Client: The target is a DUF2293 domain-containing protein from Pseudovibrio. Its site mixes greasy helical side chains with charged groups and polar loops. How can a nanobody cover such a surface without stranding polar atoms away from water?

Target sequence: MGKTKRQQGVTQALQAQVPFVPYSDALEIRRKANQPHLRKLPGHIAVFLAVTSYVRHQYTDYDQLLDTGLDRDAARYCVAADMETVIADWGGRITAEELLATSQQSGEQDQSILSTNTNDPDKG

Starting nanobody (VHH): EVQLVESGGGLVQPGRSLTLSCAASGFNFRYYIGGWYRQAPGKQRELVAAILAGVTDYADSVKGRFTISRDNAKNSIYLQMNSLRPEDTALYYCAAYRPPTGEEYWGQGTQVTVSS

This is the structural model for those sequences.
């Protein structure tokens, strides 16, 4: 009823990306898409990242693999096919290749890359 | 050294088309959210379009007229702008984002002016 434009956009993006997602999973994914670090992103991008993060943690052995000492990149590689299967069951078309690229974009990536140079517009 | 270099701006008549390009160096654009922003005089910078992997998002004012794309081999993103209107007049910026780090890179901008 009193949904914001952002909430409507997130709901529309979720329906477009994973139309058959179970109701309880959809609620958690919408919550993730509105977390501070994702809320500033465009709705379709925020939802894509929220779906992939949610599926990785909730529907794969990702966290268990990390507990065995596997590094994040190896763990993400190991679970990508399982994630693709879950997303396909939800009517989505995100491939394992896209999941591996976007997992390097998610909030769970290696922090050591922070030392790269920056280039801002010249605006005083 | 990280750089984003925009090109393709100019003066065009209403109803015409223009293609903006943004070439990145010093990083692989495929791992970043790519974005086009614009800022008109006296206005705040606003999102025009964004792309991550195969997913795109657009401002309502440009849906159906503008298309963002990415060419990973050229380490570049593009903005195809069709059916241009005077209200599309702005300085257009290319941006790259990496959400886990909050890392942002910006180009210097390319001017698009739509006038009869």
């Amino acid at each position: 009823m009193g949904k914001t434009k952002r909430q409507q956009g997130v709901t529309q993006a979720l329906q477009a990306q994973v139309p058959f997602v179970p109701y309880s999973d959809a609620l958690e994914i919408r919550r993730k898409a509105n977390q501070p670090h994702l809320r500033k992103l465009p709705g379709h991008i925020a939802v894509f990242l929220a779906v992939t993060s949610y599926v990785r943690h909730q529907y794969t052995d990702y966290d268990q693999l990390l507990d065995t000492g596997l590094d994040r990149d190896a763990a993400r590689y190991c679970v990508a096919a399982d994630m693709e299967t879950v997303i396909a069951d939800w009517g989505g078309r995100i491939t394992a290749e896209e999941l591996l690229a976007t997992s390097q974009q998610s909030g769970e990536q290696d922090q050591s890359i922070l030392s790269t140079n920056t280039n801002d517009p010249d605006k005083g | 050294e990280v750089q984003l270099v925009e090109s393709g701006g100019g003066l065009v008549q209403p109803g015409r088309s223009l293609t903006l390009s943004c070439a990145a160096s010093g990083f692989n654009f495929r791992y970043y959210i790519g974005g086009w922003y614009r800022q008109a005089p006296g206005k705040q910078r606003e999102l025009v379009a964004a792309i991550l992997a195969g997913v795109t998002d657009y401002a309502d004012s440009v849906k159906g007229r503008f298309t963002i794309s990415r060419d990973n081999a050229k380490n570049s993103i593009y903005l195809q702008m069709n059916s241009l209107r005077p209200e599309d007049t702005a300085l257009y910026y290319c941006a790259a984002y990496r959400p886990p780090t909050g890392e942002e890179y910006w180009g210097q901008g390319t001017q698009v002016t739509v006038s009869s």

Consultant: We can compare each mutant with the best design so far, on which it is built. Every structure, gain, loss and tie here is a computational estimate, not a measurement. Numbering is sequential along each chain, with no antibody scheme.

Client: Does Y31→S + D57→I compromise binding?

Consultant: Yes, predicted binding suffers greatly, and no reliable pose emerges. In the starting binder, Y31 in CDR1 touches target Q104, while D57 in CDR2 hydrogen-bonds to target H44 and the G43 and H44 backbone. Isoleucine's side chain cannot make those bonds, though either replacement could be responsible.

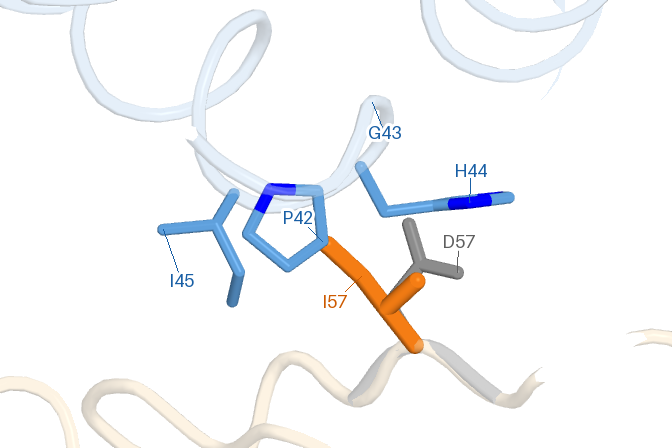
D57→I laid onto the earlier pose near target P42, G43, H44 and I45, with the old side chain gray, the new orange and the target blue. Only one of the repeated predictions is pictured each time, with dashes for its possible hydrogen bonds; a bond that most other predictions lack is treated as absent in the text.

Client: True or false: with L52→K, the nanobody no longer binds as well.

Consultant: True, it is predicted to bind far less well, with no trustworthy pose. L52 in CDR2 nestles against target I45, F48, L49 and T102. Burying a charge in that largely nonpolar patch is probably too costly.

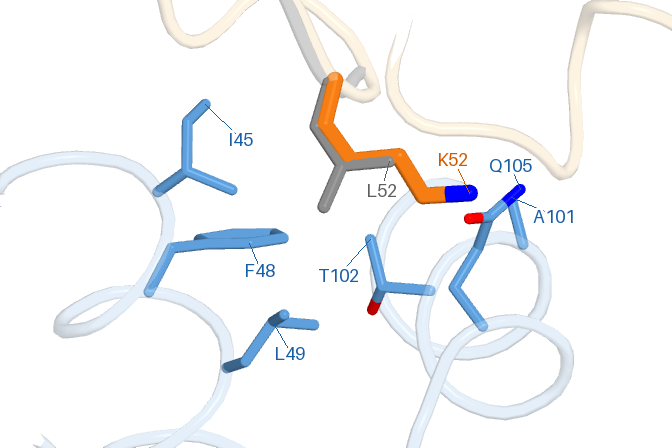
L52→K laid onto the earlier pose near target I45, F48, L49 and T102.

Client: Is R98→K + P100→L a stronger binder?

Consultant: No, it is expected to bind about as well, so the starting design stays. In CDR3, position 98 trades a hydrogen bond to target Q104's backbone for contact with Q105, and position 100 trades target G107 for H37. These exchanges may cancel.

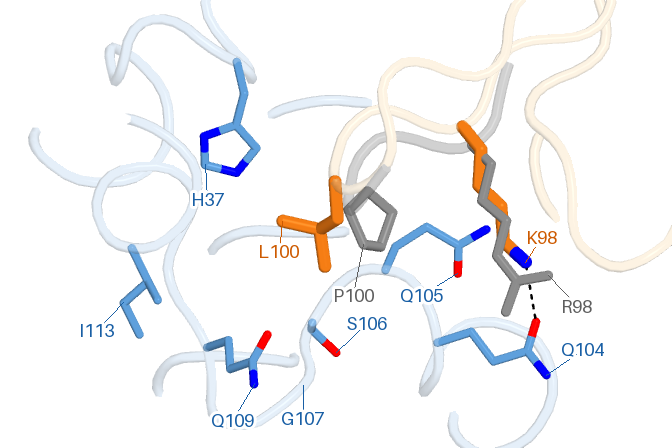
R98→K + P100→L near target H37, Q104, Q105 and G107.

Client: Does N28→I + I33→V make the association less stable?

Consultant: No, the modelled association becomes more stable, and both CDR1 replacements carry forward. V33 keeps isoleucine's contacts with target L41 and I45, though a backbone hydrogen bond to Q105 goes. Position 28, previously without a steady partner, grazes target Q109 and D110. The pose shifts, bringing binder Y97 against target K40. Neither replacement can be credited alone.

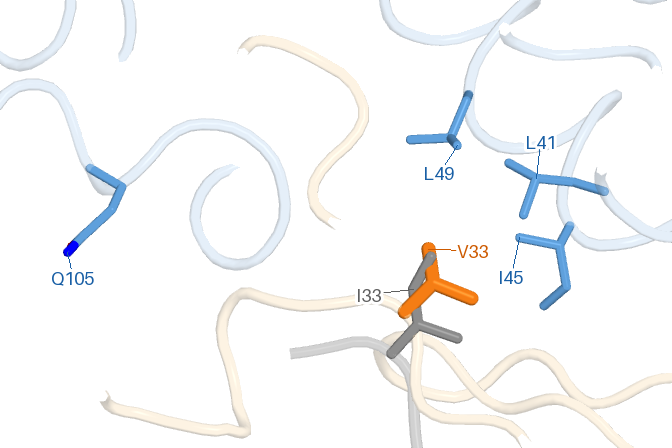
I33→V near target L41, I45 and Q105.

Client: Does L52→V compromise binding relative to this new design?

Consultant: Yes, predicted binding weakens. Valine keeps target I45 and F48 but loses L49 and T102, suggesting that reach matters here as well as hydrophobicity.

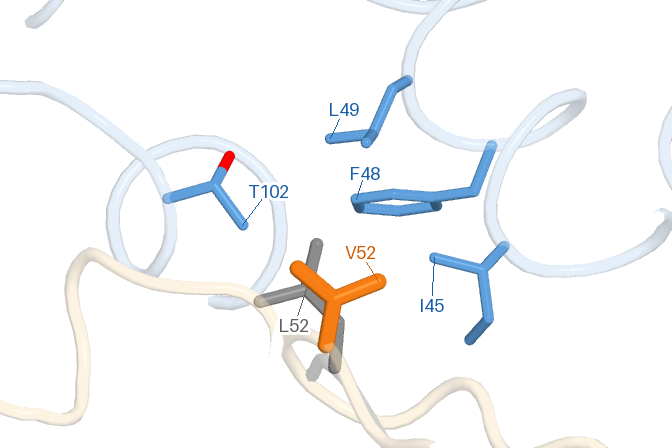
L52→V near target I45, F48, L49 and T102.

Client: True or false: I28→Y binds less well.

Consultant: True, as computed. The light contact with target Q109 and D110 disappears, the pose shifts, and binder framework residue D60 loses its salt bridge to target K5. The ring may be harder to accommodate.

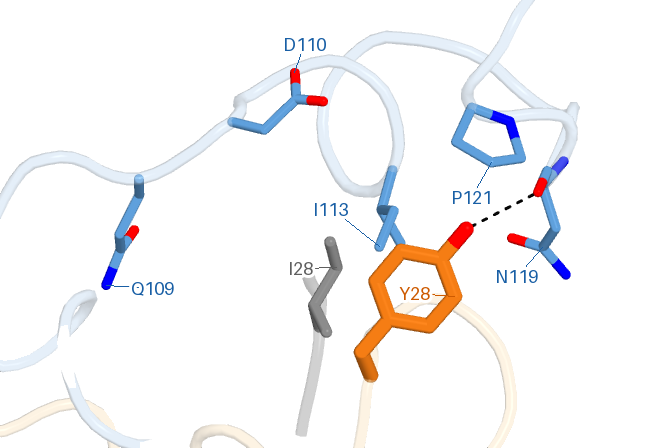
I28→Y near target Q109 and D110.

Client: Is G54→W + E103→T a stronger binder?

Consultant: No, it is predicted to be weaker. Tryptophan in CDR2 covers target E98 and A101, where glycine only brushes E98, but binder Y31 and A53 lose their contacts there and the pose moves. The added bulk may displace its neighbours. Binder position 103 has no steady partner either way, yet could contribute.

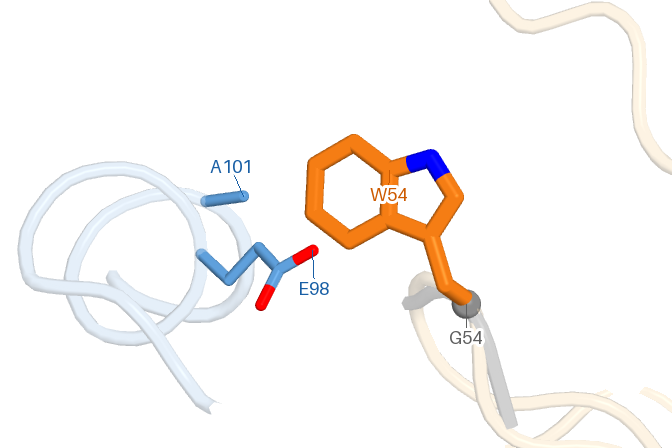
G54→W near target E98 and A101.

Client: Does Y31→E + E104→Y destabilize the association?

Consultant: Yes, computed stability falls. Binder position 31 gives up target A101 and Q104 for a faint touch on Q105. In CDR3, E104's salt bridge to target K40 becomes simple packing. Either loss could matter.

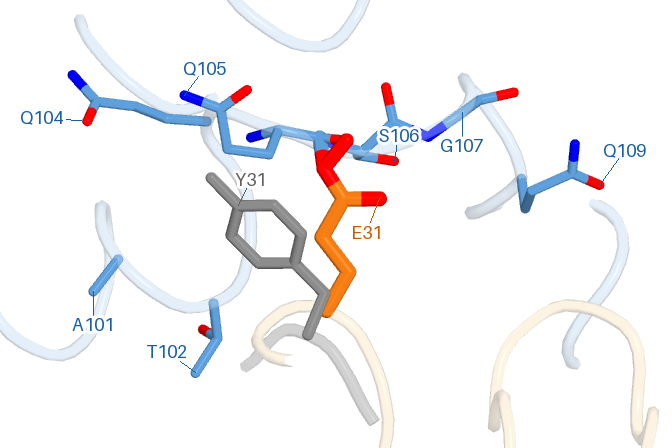
Y31→E near target A101, Q104 and Q105.

Client: Does A53→Y + Y97→S compromise binding?

Consultant: Yes, severely, in the prediction. Y53 in CDR2 gains hydrogen bonds to the backbone of target A101 and T102. In CDR3, however, serine loses Y97's hydrogen bond to target H37's backbone and most of its packing against K40 and L41. The new bonds apparently cannot compensate.

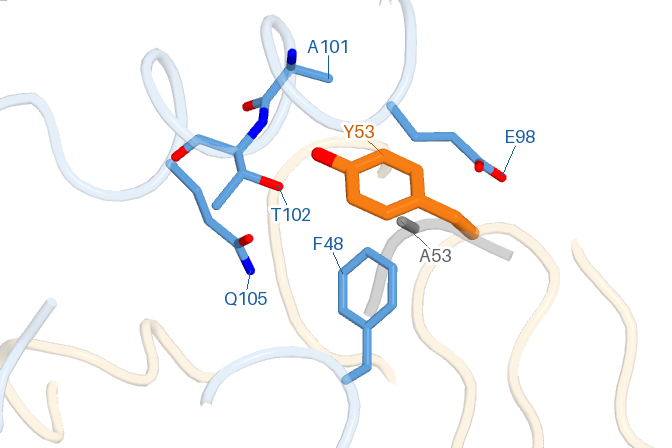
A53→Y near target F48, E98, A101 and T102.

Client: True or false: Y97→F no longer binds as well as the best design so far.

Consultant: True, predicted binding is far weaker. Only a hydroxyl is removed, yet steady contact with target H37, K40 and L41 vanishes and the pose shifts. The hydrogen bond probably holds the ring in place.

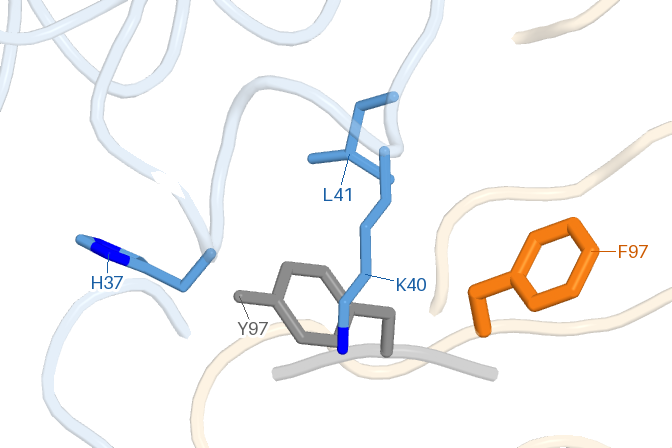
Y97→F near target H37, K40 and L41.

Client: Is V33→R a stronger binder?

Consultant: No, it is modelled as much weaker, without a dependable pose. Valine rests on target L41 and I45, a nonpolar surface that likely offers arginine's charge no partner.

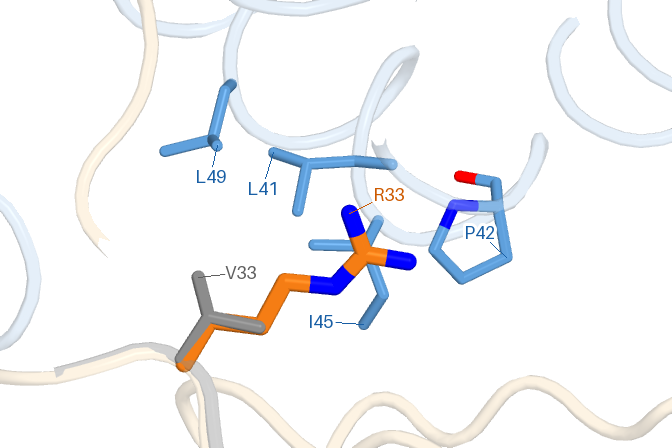
V33→R laid onto the earlier pose near target L41, P42, I45 and L49.

Client: Does R30→S + V33→N make the association less stable?

Consultant: Yes, it is expected to be far less stable, and no convincing pose remains. Binder R30 only skims target A101 here, so polar asparagine facing target L41 and I45 is a plausible cause, although the pair leaves that unresolved.

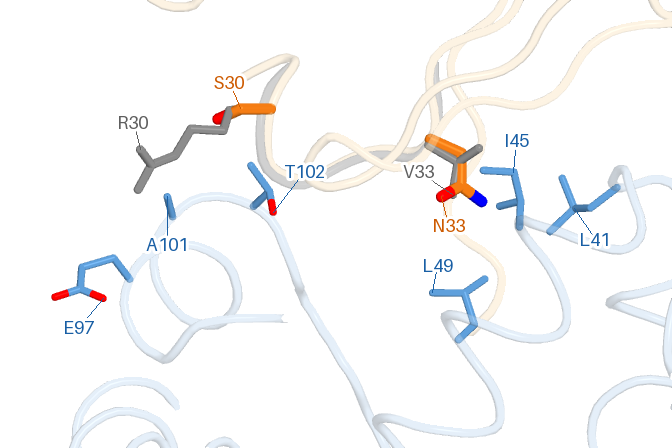
R30→S + V33→N near target L41, I45 and A101.

Client: Does T101→S compromise binding?

Consultant: No, it is a predicted improvement and is kept. Neither side chain at this CDR3 position steadily touches the target, so direct contacts do not explain it. Elsewhere, binder R30 gains a hydrogen bond to target A101's backbone, and binder P99 and P100 meet target H37, perhaps because the loops settle differently.

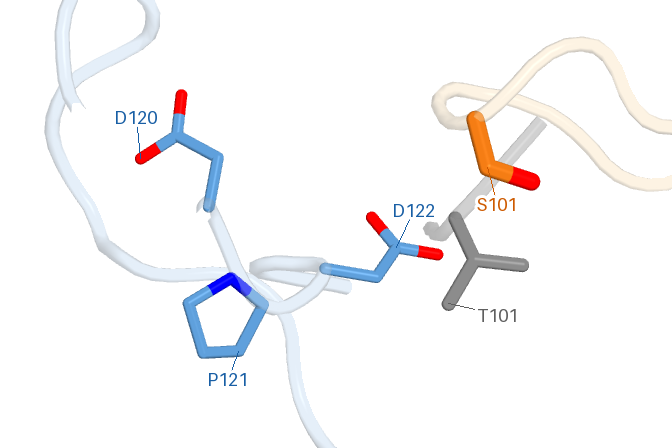
T101→S near target D120, P121 and D122.

Client: True or false: L52→F + V55→I binds less well.

Consultant: True, according to the prediction. I55 in CDR2 retains valine's contacts with target H44, I45 and F48, whereas F52 loses target I45. The salt bridge from binder D60 also goes. An awkward fit of the ring is plausible, but its effect is not isolated.

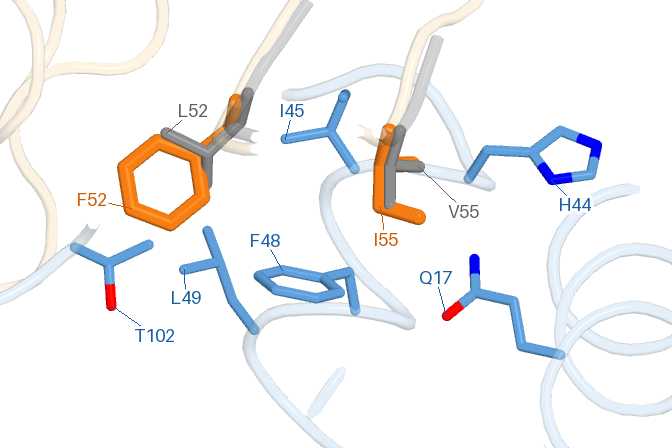
L52→F + V55→I near target H44, I45, F48 and L49.

Client: Is I51→E a stronger binder?

Consultant: No, it is computed to be far weaker. Both side chains merely graze target I45, but the pose shifts and binder P99 and P100 leave target H37. This CDR2 position usually faces into a nanobody's fold, so a charge may disturb the loop's support.

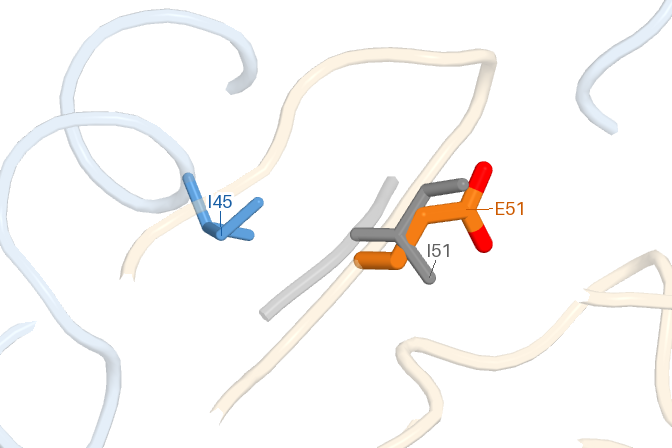
I51→E near target I45.

Client: Does P100→E make the association less stable?

Consultant: No, predicted stability rises, and the replacement is kept. Proline lies against target H37 and D122, while glutamate lightly touches target R76 and D120. Attraction to the arginine may help, but such faint contacts, one with another acid, explain little.

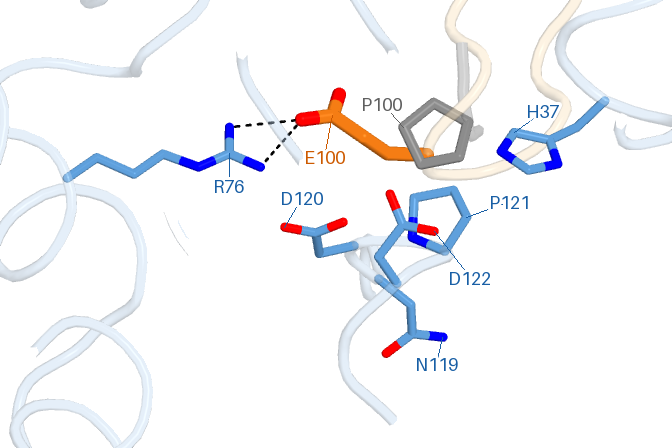
P100→E near target H37, R76, D120 and D122.

Client: Does L52→Q compromise binding?

Consultant: Yes, modelled binding declines. Glutamine still reaches target I45, F48 and T102 but loses L49. Its amide probably suits this greasy patch less well than leucine's hydrocarbon tip.

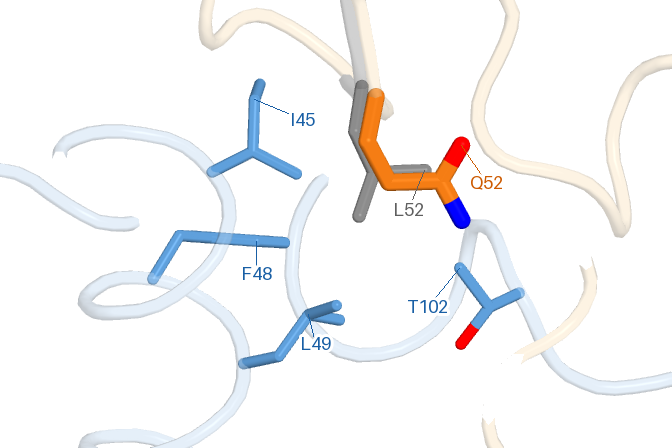
L52→Q near target I45, F48, L49 and T102.

Client: True or false: with R30→I, the nanobody no longer binds as well.

Consultant: True, and the predicted loss is large. In the best design so far, R30 in CDR1 hydrogen-bonds to the backbone of target A101 and S103 and forms a salt bridge with E108. Isoleucine only leans on target A101, and binder I28 and Y31 also lose target E108. Arginine seems to organize this polar network.

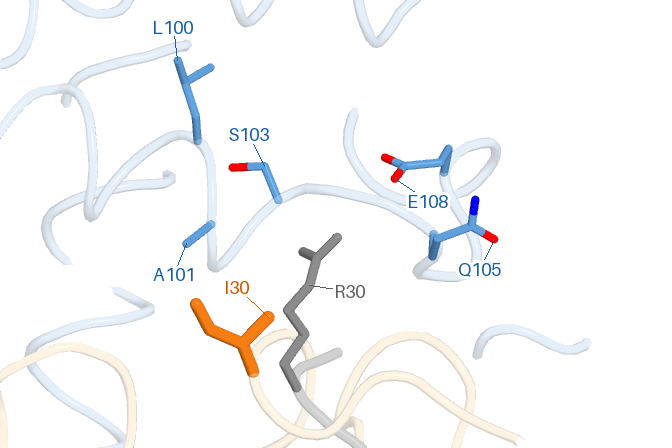
R30→I near target A101, S103 and E108.

Client: Is G26→L + Y97→W a stronger binder?

Consultant: No, it is expected to be much weaker. Tryptophan keeps target L41 but loses K40 and the H37 hydrogen bond, while position 26 in CDR1 loses a glancing contact with target Q111. The pose shifts, breaking binder R30's bonds to the target backbone. This fits a need for tyrosine, though replacing glycine may also cost.

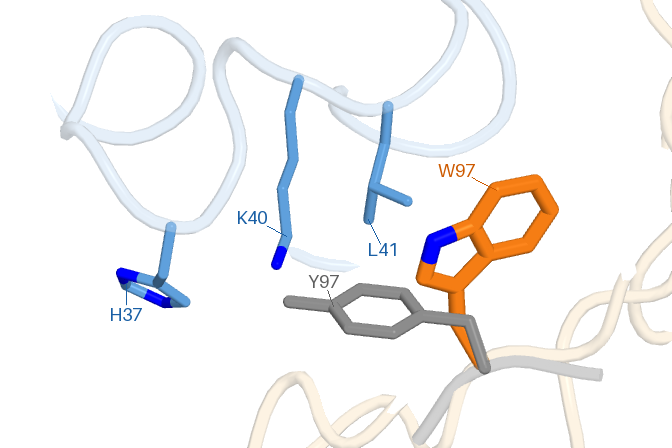
Y97→W near target H37, K40 and L41.

Client: Which design is best overall?

Consultant: The one carrying N28→I + I33→V + P100→E + T101→S, which is predicted to bind far better than the start, with a confidently modelled interface.

Final sequence: EVQLVESGGGLVQPGRSLTLSCAASGFIFRYYVGGWYRQAPGKQRELVAAILAGVTDYADSVKGRFTISRDNAKNSIYLQMNSLRPEDTALYYCAAYRPESGEEYWGQGTQVTVSS

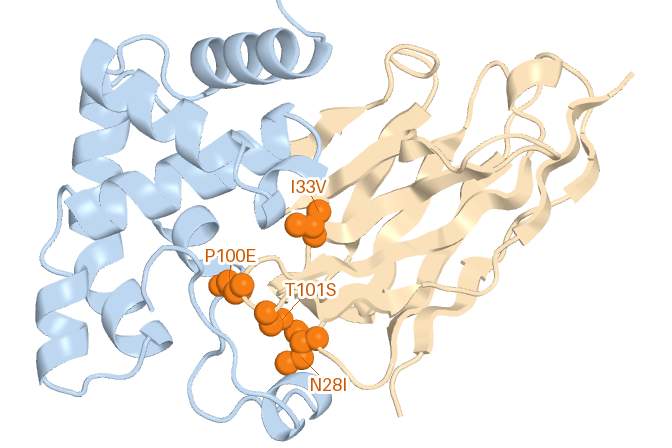
The final complex, with the target pale blue, the binder pale orange and side chains that differ from the start as orange spheres.

Client: What does this target want from a binder?

Consultant: The predictions favor a fitted nonpolar centre. Binder V33, L52 and V55 cover the patch formed by target L41, I45, F48 and L49. Position 33 seems to want a compact hydrophobe, and position 52 the length and shape of leucine.

Around that centre, they favor precise polar partners: binder Y97 with its hydroxyl on target H37's backbone, and binder R30 joining target A101, S103 and E108. Binder Y31, D57 and E104, facing target Q104, H44 and K40 respectively, also look worth keeping, though that evidence comes from paired replacements. In CDR3, E100 and S101 are preferred for less clear reasons.

The predictions argue against charged or polar side chains on the greasy patch, an acid at binder position 51, and extra bulk that wins local contacts while displacing established ones.